User: The target is a glycosyltransferase from Thermoprotei.

Target sequence: MNDTFTIRSKVAALIVAHNPDYTTFALVLGSVARQVDRVIIVDNGSDNRSSLEDLCKKLNNCEFIEVGFNSGVAYALKVGARHASIKHHPEWLLLLDDDTVVLNDALNKAL

Starting binder: MPDIKLDKYLSFVKAVTDSDADYYIGALINPKKGELLFIYRDPDDPDDILVFDFDPETGKLFLRR

Folding the sequences together gives this model.
Amino acid sequence: MNDTFTIRSKVAALIVAHNPDYTTFALVLGSVARQVDRVIIVDNGSDNRSSLEDLCKKLNNCEFIEVGFNSGVAYALKVGARHASIKHHPEWLLLLDDDTVVLNDALNKAL
Amino acid sequence: MPDIKLDKYLSFVKAVTDSDADYYIGALINPKKGELLFIYRDPDDPDDILVFDFDPETGKLFLRR
């Protein structure tokens, strides 16, 4: 039973991608996109980046940012986090690797 | 969001995951409240997660659930 006013935390997921397995990455996106308000992929110079972008475009809440080279995870995380802060103002930023499938209901249980 | 606070949270995430990466799923940052949570798969229940608060003064995780 919900209270009269159900307030849901706004979450933006941030995934740094560098040459992930395509099938695995599709599973990762599918698992997290259903649980967050926005998914931001920061591509760090992947050879398969066009395929990853195509996966993102199939979702209505996914954004794809290209760094253009392998800049290291720290830089890519800063790029994505600043984008999320400016464009979406999330209460929570979820940091997620490009090969980690999120269990169903995980964000609801965590928050 | 101040760049200094973001850098600090990212450094905490790296420190924890470098030393305790098994079953790690992801980290949640709330920069306004200054909260950092770590999500792990429960090693005793593959369908469940463990959620930890992070204490920046001690560098330790505290089980939330």
């Amino acid at each position: 039973m919900n209270d009269t006013f159900t307030i849901r935390s706004k979450v933006a997921a941030l995934i740094v991608a560098h040459n992930p397995d395509y099938t695995t990455f599709a599973l990762v996106l599918g698992s997290v996109a259903r649980q967050v308000d926005r998914v931001i992929i920061v591509d760090n110079g992947s050879d398969n980046r066009s395929s990853l972008e195509d996966l993102c475009k199939k979702l209505n809440n996914c954004e794809f940012i290209e760094v253009g080279f392998n800049s290291g995870v720290a830089y890519a995380l800063k790029v994505g986090a600043r984008h999320a802060s400016i464009k979406h103002h999330p209460e929570w930023l979820l940091l997620l690797d490009d090969d980690t499938v999120v269990l169903n209901d995980a964000l609801n249980k965590a928050l | 969001m101040p760049d200094i606070k973001l850098d600090k949270y990212l450094s905490f995430v790296k420190a924890v995951t470098d030393s305790d990466a098994d079953y790690y799923i992801g980290a949640l940052i709330n920069p306004k409240k200054g909260e950092l949570l770590f999500i792990y798969r429960d090693p005793d229940d593959p369908d469940d997660i463990l959620v930890f608060d992070f204490d920046p003064e001690t560098g330790k995780l505290f089980l939330r659930r």

Reply: All structures and binding outcomes here are computed, not measured.

User: Round 1 changes the binder's D to Q at position 3, I to Q at 25, L to R at 37 and R to Q at 65. The old residues touch target R82 (faintly), T100, W92 and K109, respectively. Does the grip weaken or strengthen?

Reply: It is predicted to weaken. Binder Q25 and R37 add hydrogen bonds to the target backbone, while Q65 loses K109. Burying polar groups may cost more than these bonds repay.

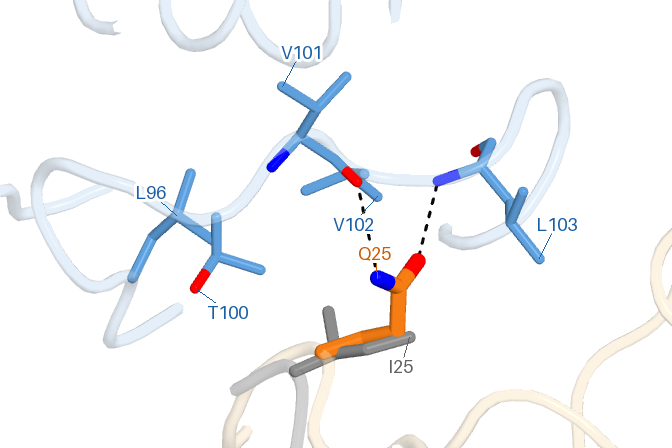
I to Q at position 25 near target T100, V101 and L103, with old side chains gray, new ones orange and target residues blue. Dashes in these pictures mark polar contacts in a single prediction; only those that persist from model to model count as bonds in the text.

User: Round 2 is D to W at position 3, A to L at 27 and I to L at 29. Binder D3 grazes target R82; A27 and I29 make backbone hydrogen bonds with L95 and L93, and I29 also contacts L95. Stronger, weaker or unchanged?

Reply: Weaker, as modelled. W3 reaches target S85 and both backbone bonds persist. L27 meets target L95 while L29 shifts to L93, perhaps a poorer fit between the strands.

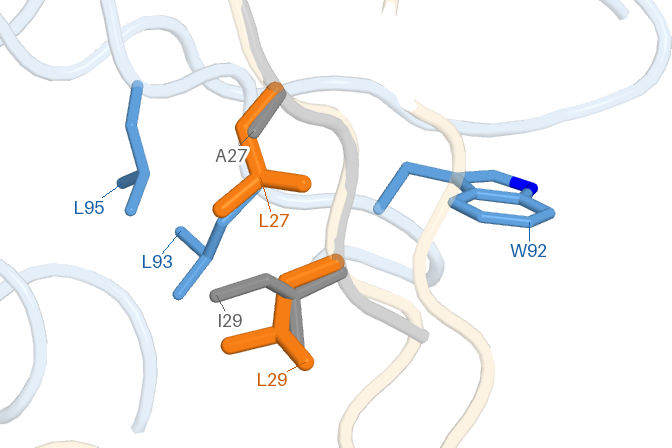
I to L at position 29 and A to L at 27, with target W92, L93 and L95.

User: Round 3 is V to A at position 13, where the helical valine rests against target L95. Does binding improve, suffer or hold?

Reply: It likely suffers. Alanine scarcely reaches L95, so this lone substitution suggests that the spot needs hydrophobic bulk.

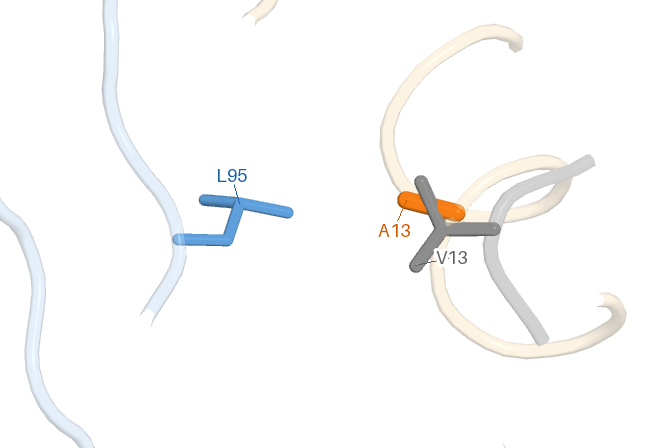
V to A at position 13, beside target L95.

User: Round 4 is K to I at position 14, T to S at 17 and D to E at 22. None has a steady target contact. Would ordering this give me a better binder?

Reply: Yes, a better one by prediction, and it becomes the incumbent. I14 settles against target V73, A74 and L77, while S17 and E22 make no lasting contact. Covering that hydrophobic helix face is the plausible reason, though no variant isolates it.

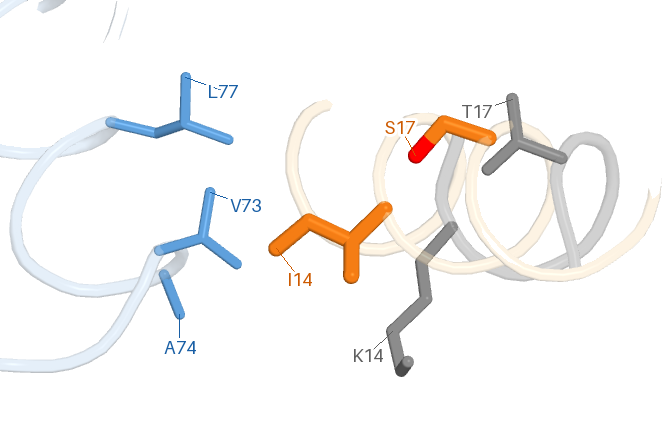
K to I at position 14 and T to S at 17, with target V73, A74 and L77.

User: Round 5 is I to L at position 25, N to D at 30 and L to E at 37. Binder I25 touches target T100, and the other two touch W92. What happens to complex formation?

Reply: It is predicted to be strongly disfavoured, with no reliable docking arrangement. New negative charges near target W92 and E91 may be responsible.

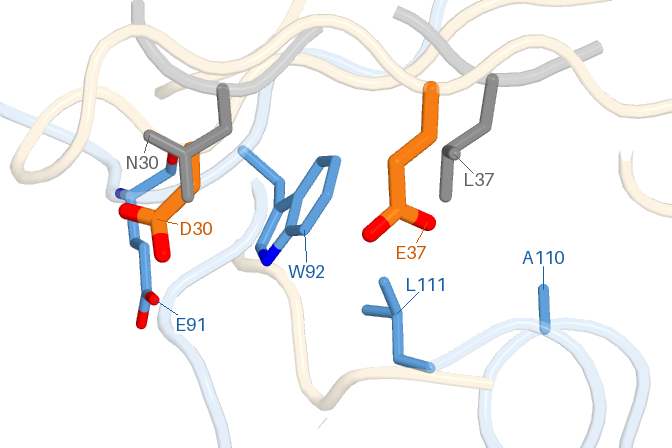
L to E at position 37 and N to D at 30, overlaid on the incumbent's pose near target E91 and W92.

User: Round 6 is I to P at position 14, I to L at 29 and I to L at 39. These cover target V73, A74 and L77; L93 and L95; and A110, respectively. How does the grip respond?

Reply: It weakens greatly in the prediction. P14 only brushes V73, L29 again shifts to L93, and L39 keeps A110. Proline probably distorts the binder's helix as well as uncovering the patch.

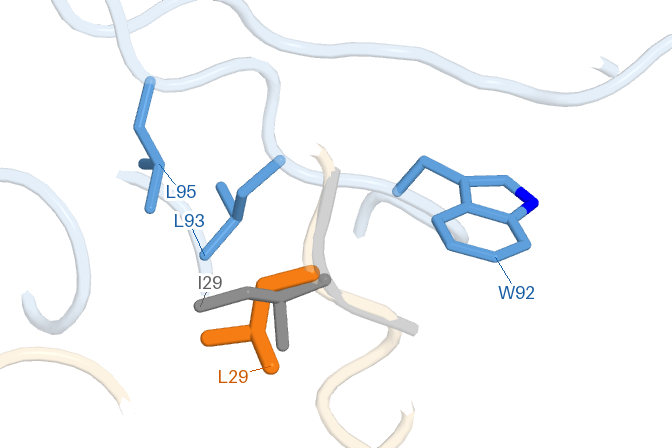
I to L at position 29, with target W92, L93 and L95.

User: Round 7 is P to L at position 31, a loop residue just grazing target E91. Which bin: stronger, weaker or no change?

Reply: Stronger, as computed, making this the incumbent. L31 contacts target P90 and L93 and forms a backbone hydrogen bond with E91, and binder N30 and K32 also engage E91. Leucine has the backbone NH that proline lacks, which probably extends the strand pairing.

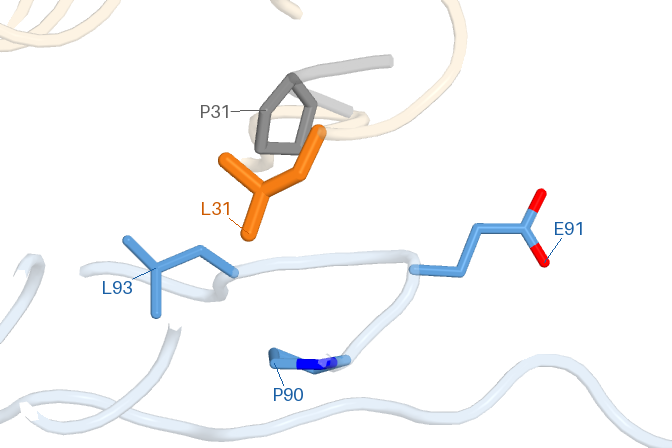
P to L at position 31, with target P90, E91 and L93.

User: Round 8 is D to E at position 3, D to Y at 20, I to E at 25 and D to N at 47. Binder D3 forms a salt bridge with target R82, D20 has no steady partner, I25 touches T100, and D47 has a backbone hydrogen bond to K109. What is your estimate?

Reply: Binding likely improves, and all four enter the incumbent. E3 keeps the bridge and also lies against R82, Y20 stays unengaged, E25 retains T100, and N47 loses its bond. Binder R41 gains a hydrogen bond to target V101's backbone. Glutamate's longer reach at 3 may help, but credit cannot be assigned.

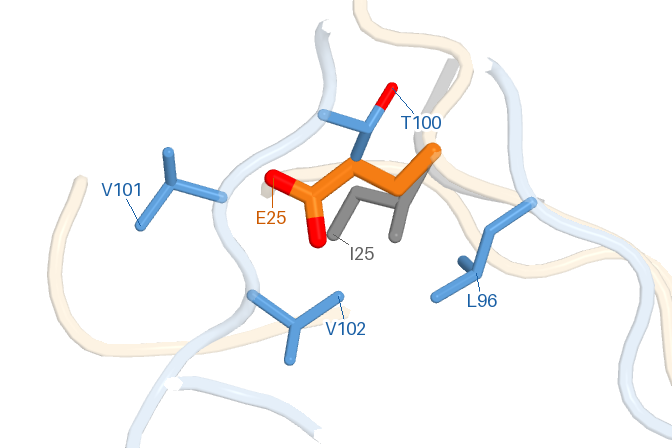
I to E at position 25, with target L96, T100, V101 and V102.

User: Round 9 is L to W at position 10, A to I at 27, L to F at 31 and R to M at 41. The old residues meet target L77, K78 and A81; L95; P90, E91 and L93; and V101 and L103, respectively. Is this a better binder to order?

Reply: No, it is predicted to be far worse. W10 adds target L93 and L95, F31 adds S85, and I27 keeps its backbone bond. M41 loses the V101 bond and binder E3 loses R82. The larger side chains may crowd the interface.

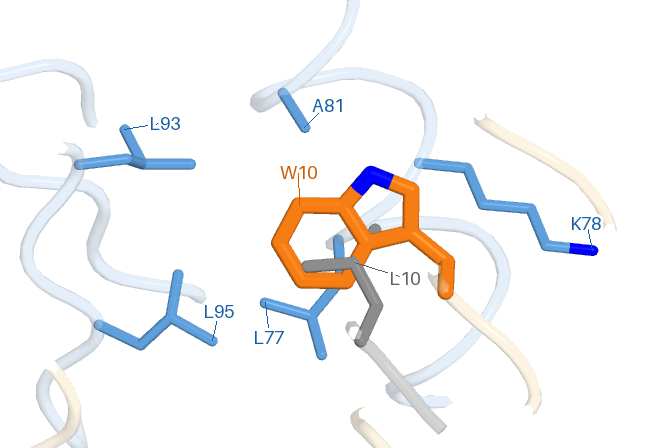
L to W at position 10, with target L77, K78, A81, L93 and L95.

User: Round 10 is A to G at position 27, I to L at 39, D to R at 48 and R to E at 65. Binder A27 pairs with target L95, I39 grazes L94 and A110, D48 forms a salt bridge with K109, and R65 brushes K109. What is the effect on the complex?

Reply: Its formation is predicted to be disfavoured. G27 keeps the pairing and L39 contacts A110, but the bridge disappears and E65 finds no partner. Like charges near K109, or glycine loosening the strand, could explain it.

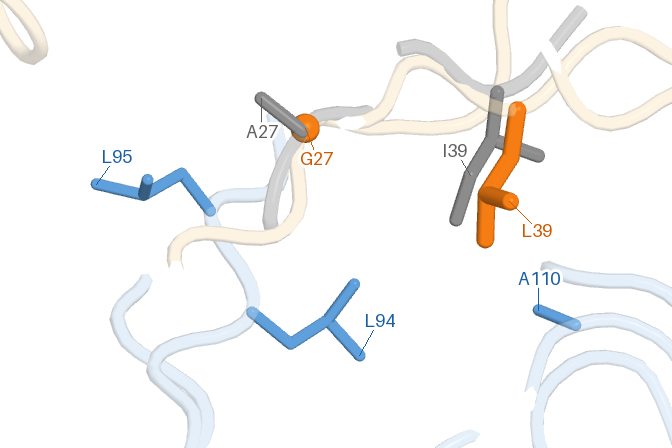
A to G at position 27 and I to L at 39, with target L94, L95 and A110.

User: Round 11 is L to V at position 28, N to V at 30 and K to N at 32. Binder L28 lies against target W92, L94 and L111; N30 touches W92 and hydrogen bonds to E91; K32 contacts E91. Tighter grip or looser?

Reply: Far looser by prediction, with no dependable placement. Valine may underfill the hydrophobic patch at 28, and its side chain cannot hydrogen bond at 30.

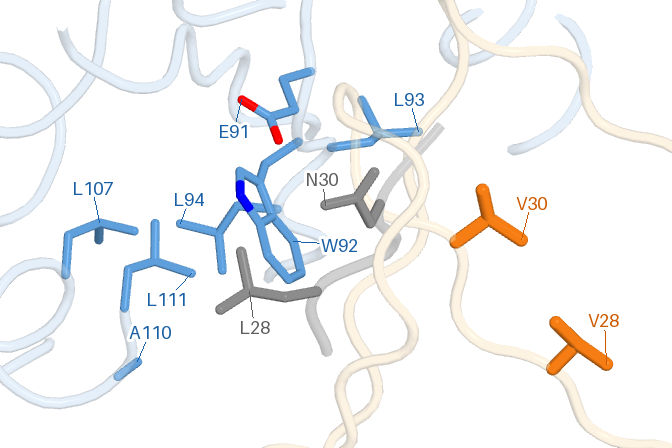
L to V at position 28 and N to V at 30, overlaid on the incumbent's pose near target E91, W92, L94 and L111.

User: Round 12 is D to G at position 7, L to I at 10 and A to V at 27. Binder D7 touches target K78 and forms a salt bridge with R82, L10 covers L77, K78 and A81, and A27 pairs with L95. Where does it sort?

Reply: As a much weaker predicted binder. G7 loses the bridge, I10 trades A81 for A74, and V27 adds contact with L95. Binder I14 loses target V73 and A74, suggesting a less well seated helix.

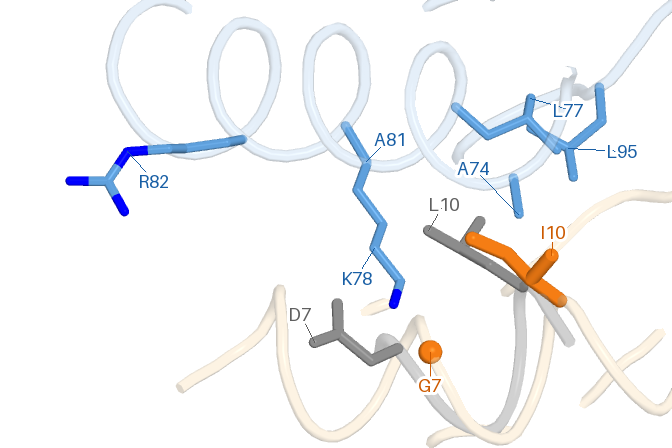
L to I at position 10 and D to G at 7, with target A74, L77, K78, A81 and R82.

User: Round 13 is E to D at position 3, D to W at 7 and Y to K at 24. Both acids pair with target R82, while Y24 skims L95 and D97. Is binding improved, impaired or maintained?

Reply: Likely impaired severely, and no trustworthy complex emerges. Earlier incumbents tolerate D3, so suspicion falls on losing the acid at 7, though K24 may contribute.

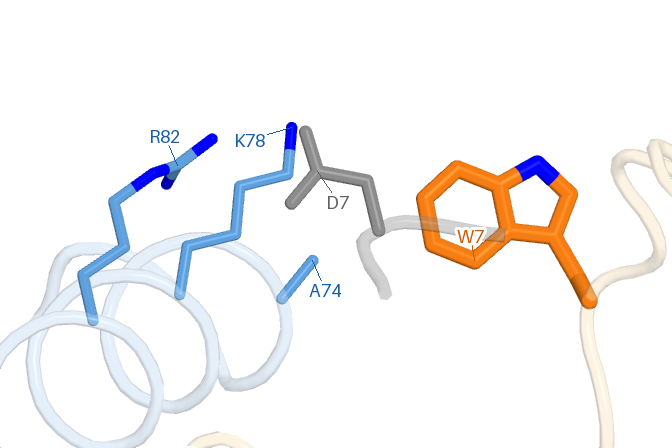
D to W at position 7, overlaid on the incumbent's pose near target A74, K78 and R82.

User: Round 14 is L to I at position 28, E to Q at 35 and L to I at 37. All three reach target W92, E35 only faintly, and L28 also meets L94 and L111. Would this order get me a better binder?

Reply: No, a worse one is expected. All three keep their partners, so the contacts do not explain the decline.

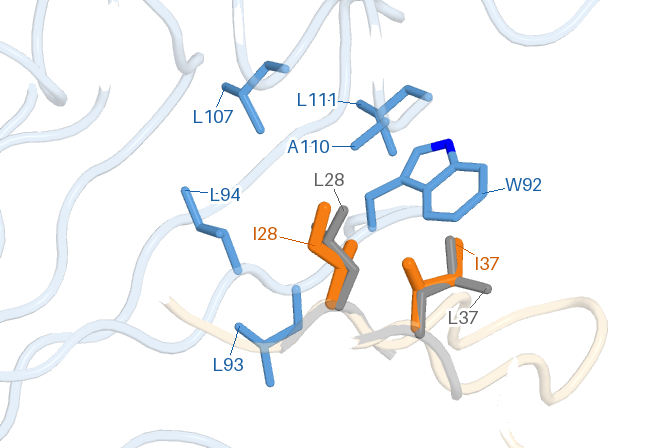
L to I at positions 28 and 37, with target W92, L94 and L111.

User: Round 15 is K to H at position 32, where the loop lysine leans on target E91. How does complex formation fare?

Reply: It is predicted to be essentially unaffected, and the incumbent stays. Histidine keeps the contact, suggesting that lysine's charge matters little here.

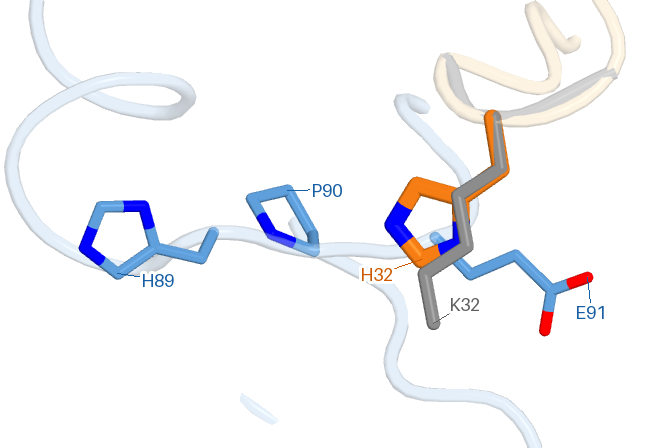
K to H at position 32, with target H89, P90 and E91.

User: Round 16 is G to W at position 26, A to W at 27 and L to W at 37. Binder G26 grazes target L95 and L96, A27 pairs with L95, and L37 touches W92. Does the grip strengthen or weaken?

Reply: It is predicted to weaken greatly. W26 reaches target L94, L96, V102 and A106, W27 lies against L95, and W37 keeps W92. However, binder L10 loses target A81 and L28 loses L111, so the rings may displace established packing.

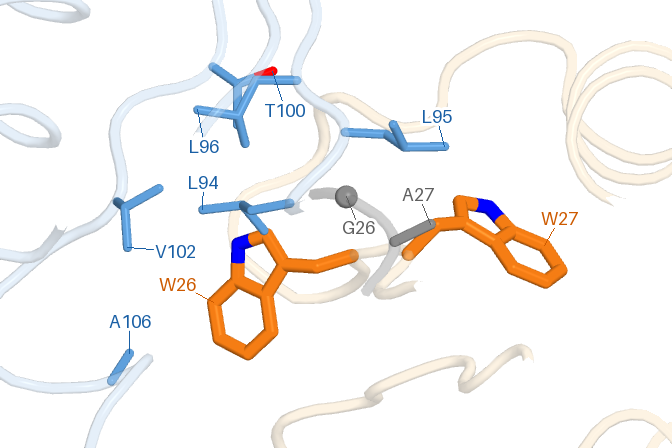
G to W at position 26 and A to W at 27, with target L94, L95, L96, V102 and A106.

User: Which design is best overall, and what does this target want?

Reply: The round 8 design, which carries the substitutions from rounds 4, 7 and 8 and is predicted to bind far better than the start.

Final binder: MPEIKLDKYLSFVIAVSDSYAEYYEGALINLKKGELLFIYRDPDDPNDILVFDFDPETGKLFLRR

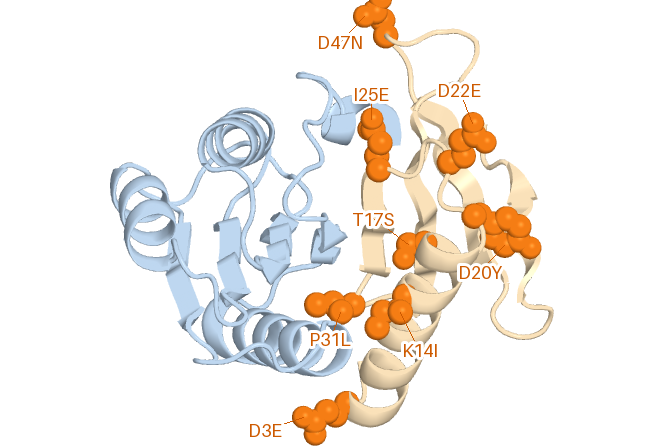
The final complex, with the target pale blue, the binder pale orange and side chains that differ from the start as orange spheres.

The predictions favour a binder strand paired with target E91, L93 and L95 through positions 31, 29 and 27, with leucine rather than proline at 31. They favour medium-sized hydrophobic side chains on the helix: L10 and I14 against the face around target L77, and V13 against L95. Binder L28 and L37 cover target W92, while N30 hydrogen bonds to E91. Acids at 3 and 7 suit target R82, and one at 48 suits K109.

The predictions disfavour shrinking V13 to alanine. Designs that put proline or glycine in the helix, remove the acids at 7 or 48, replace A27 or L37, or add bulky aromatics at the interface also fare worse, although those changes appear only in combinations.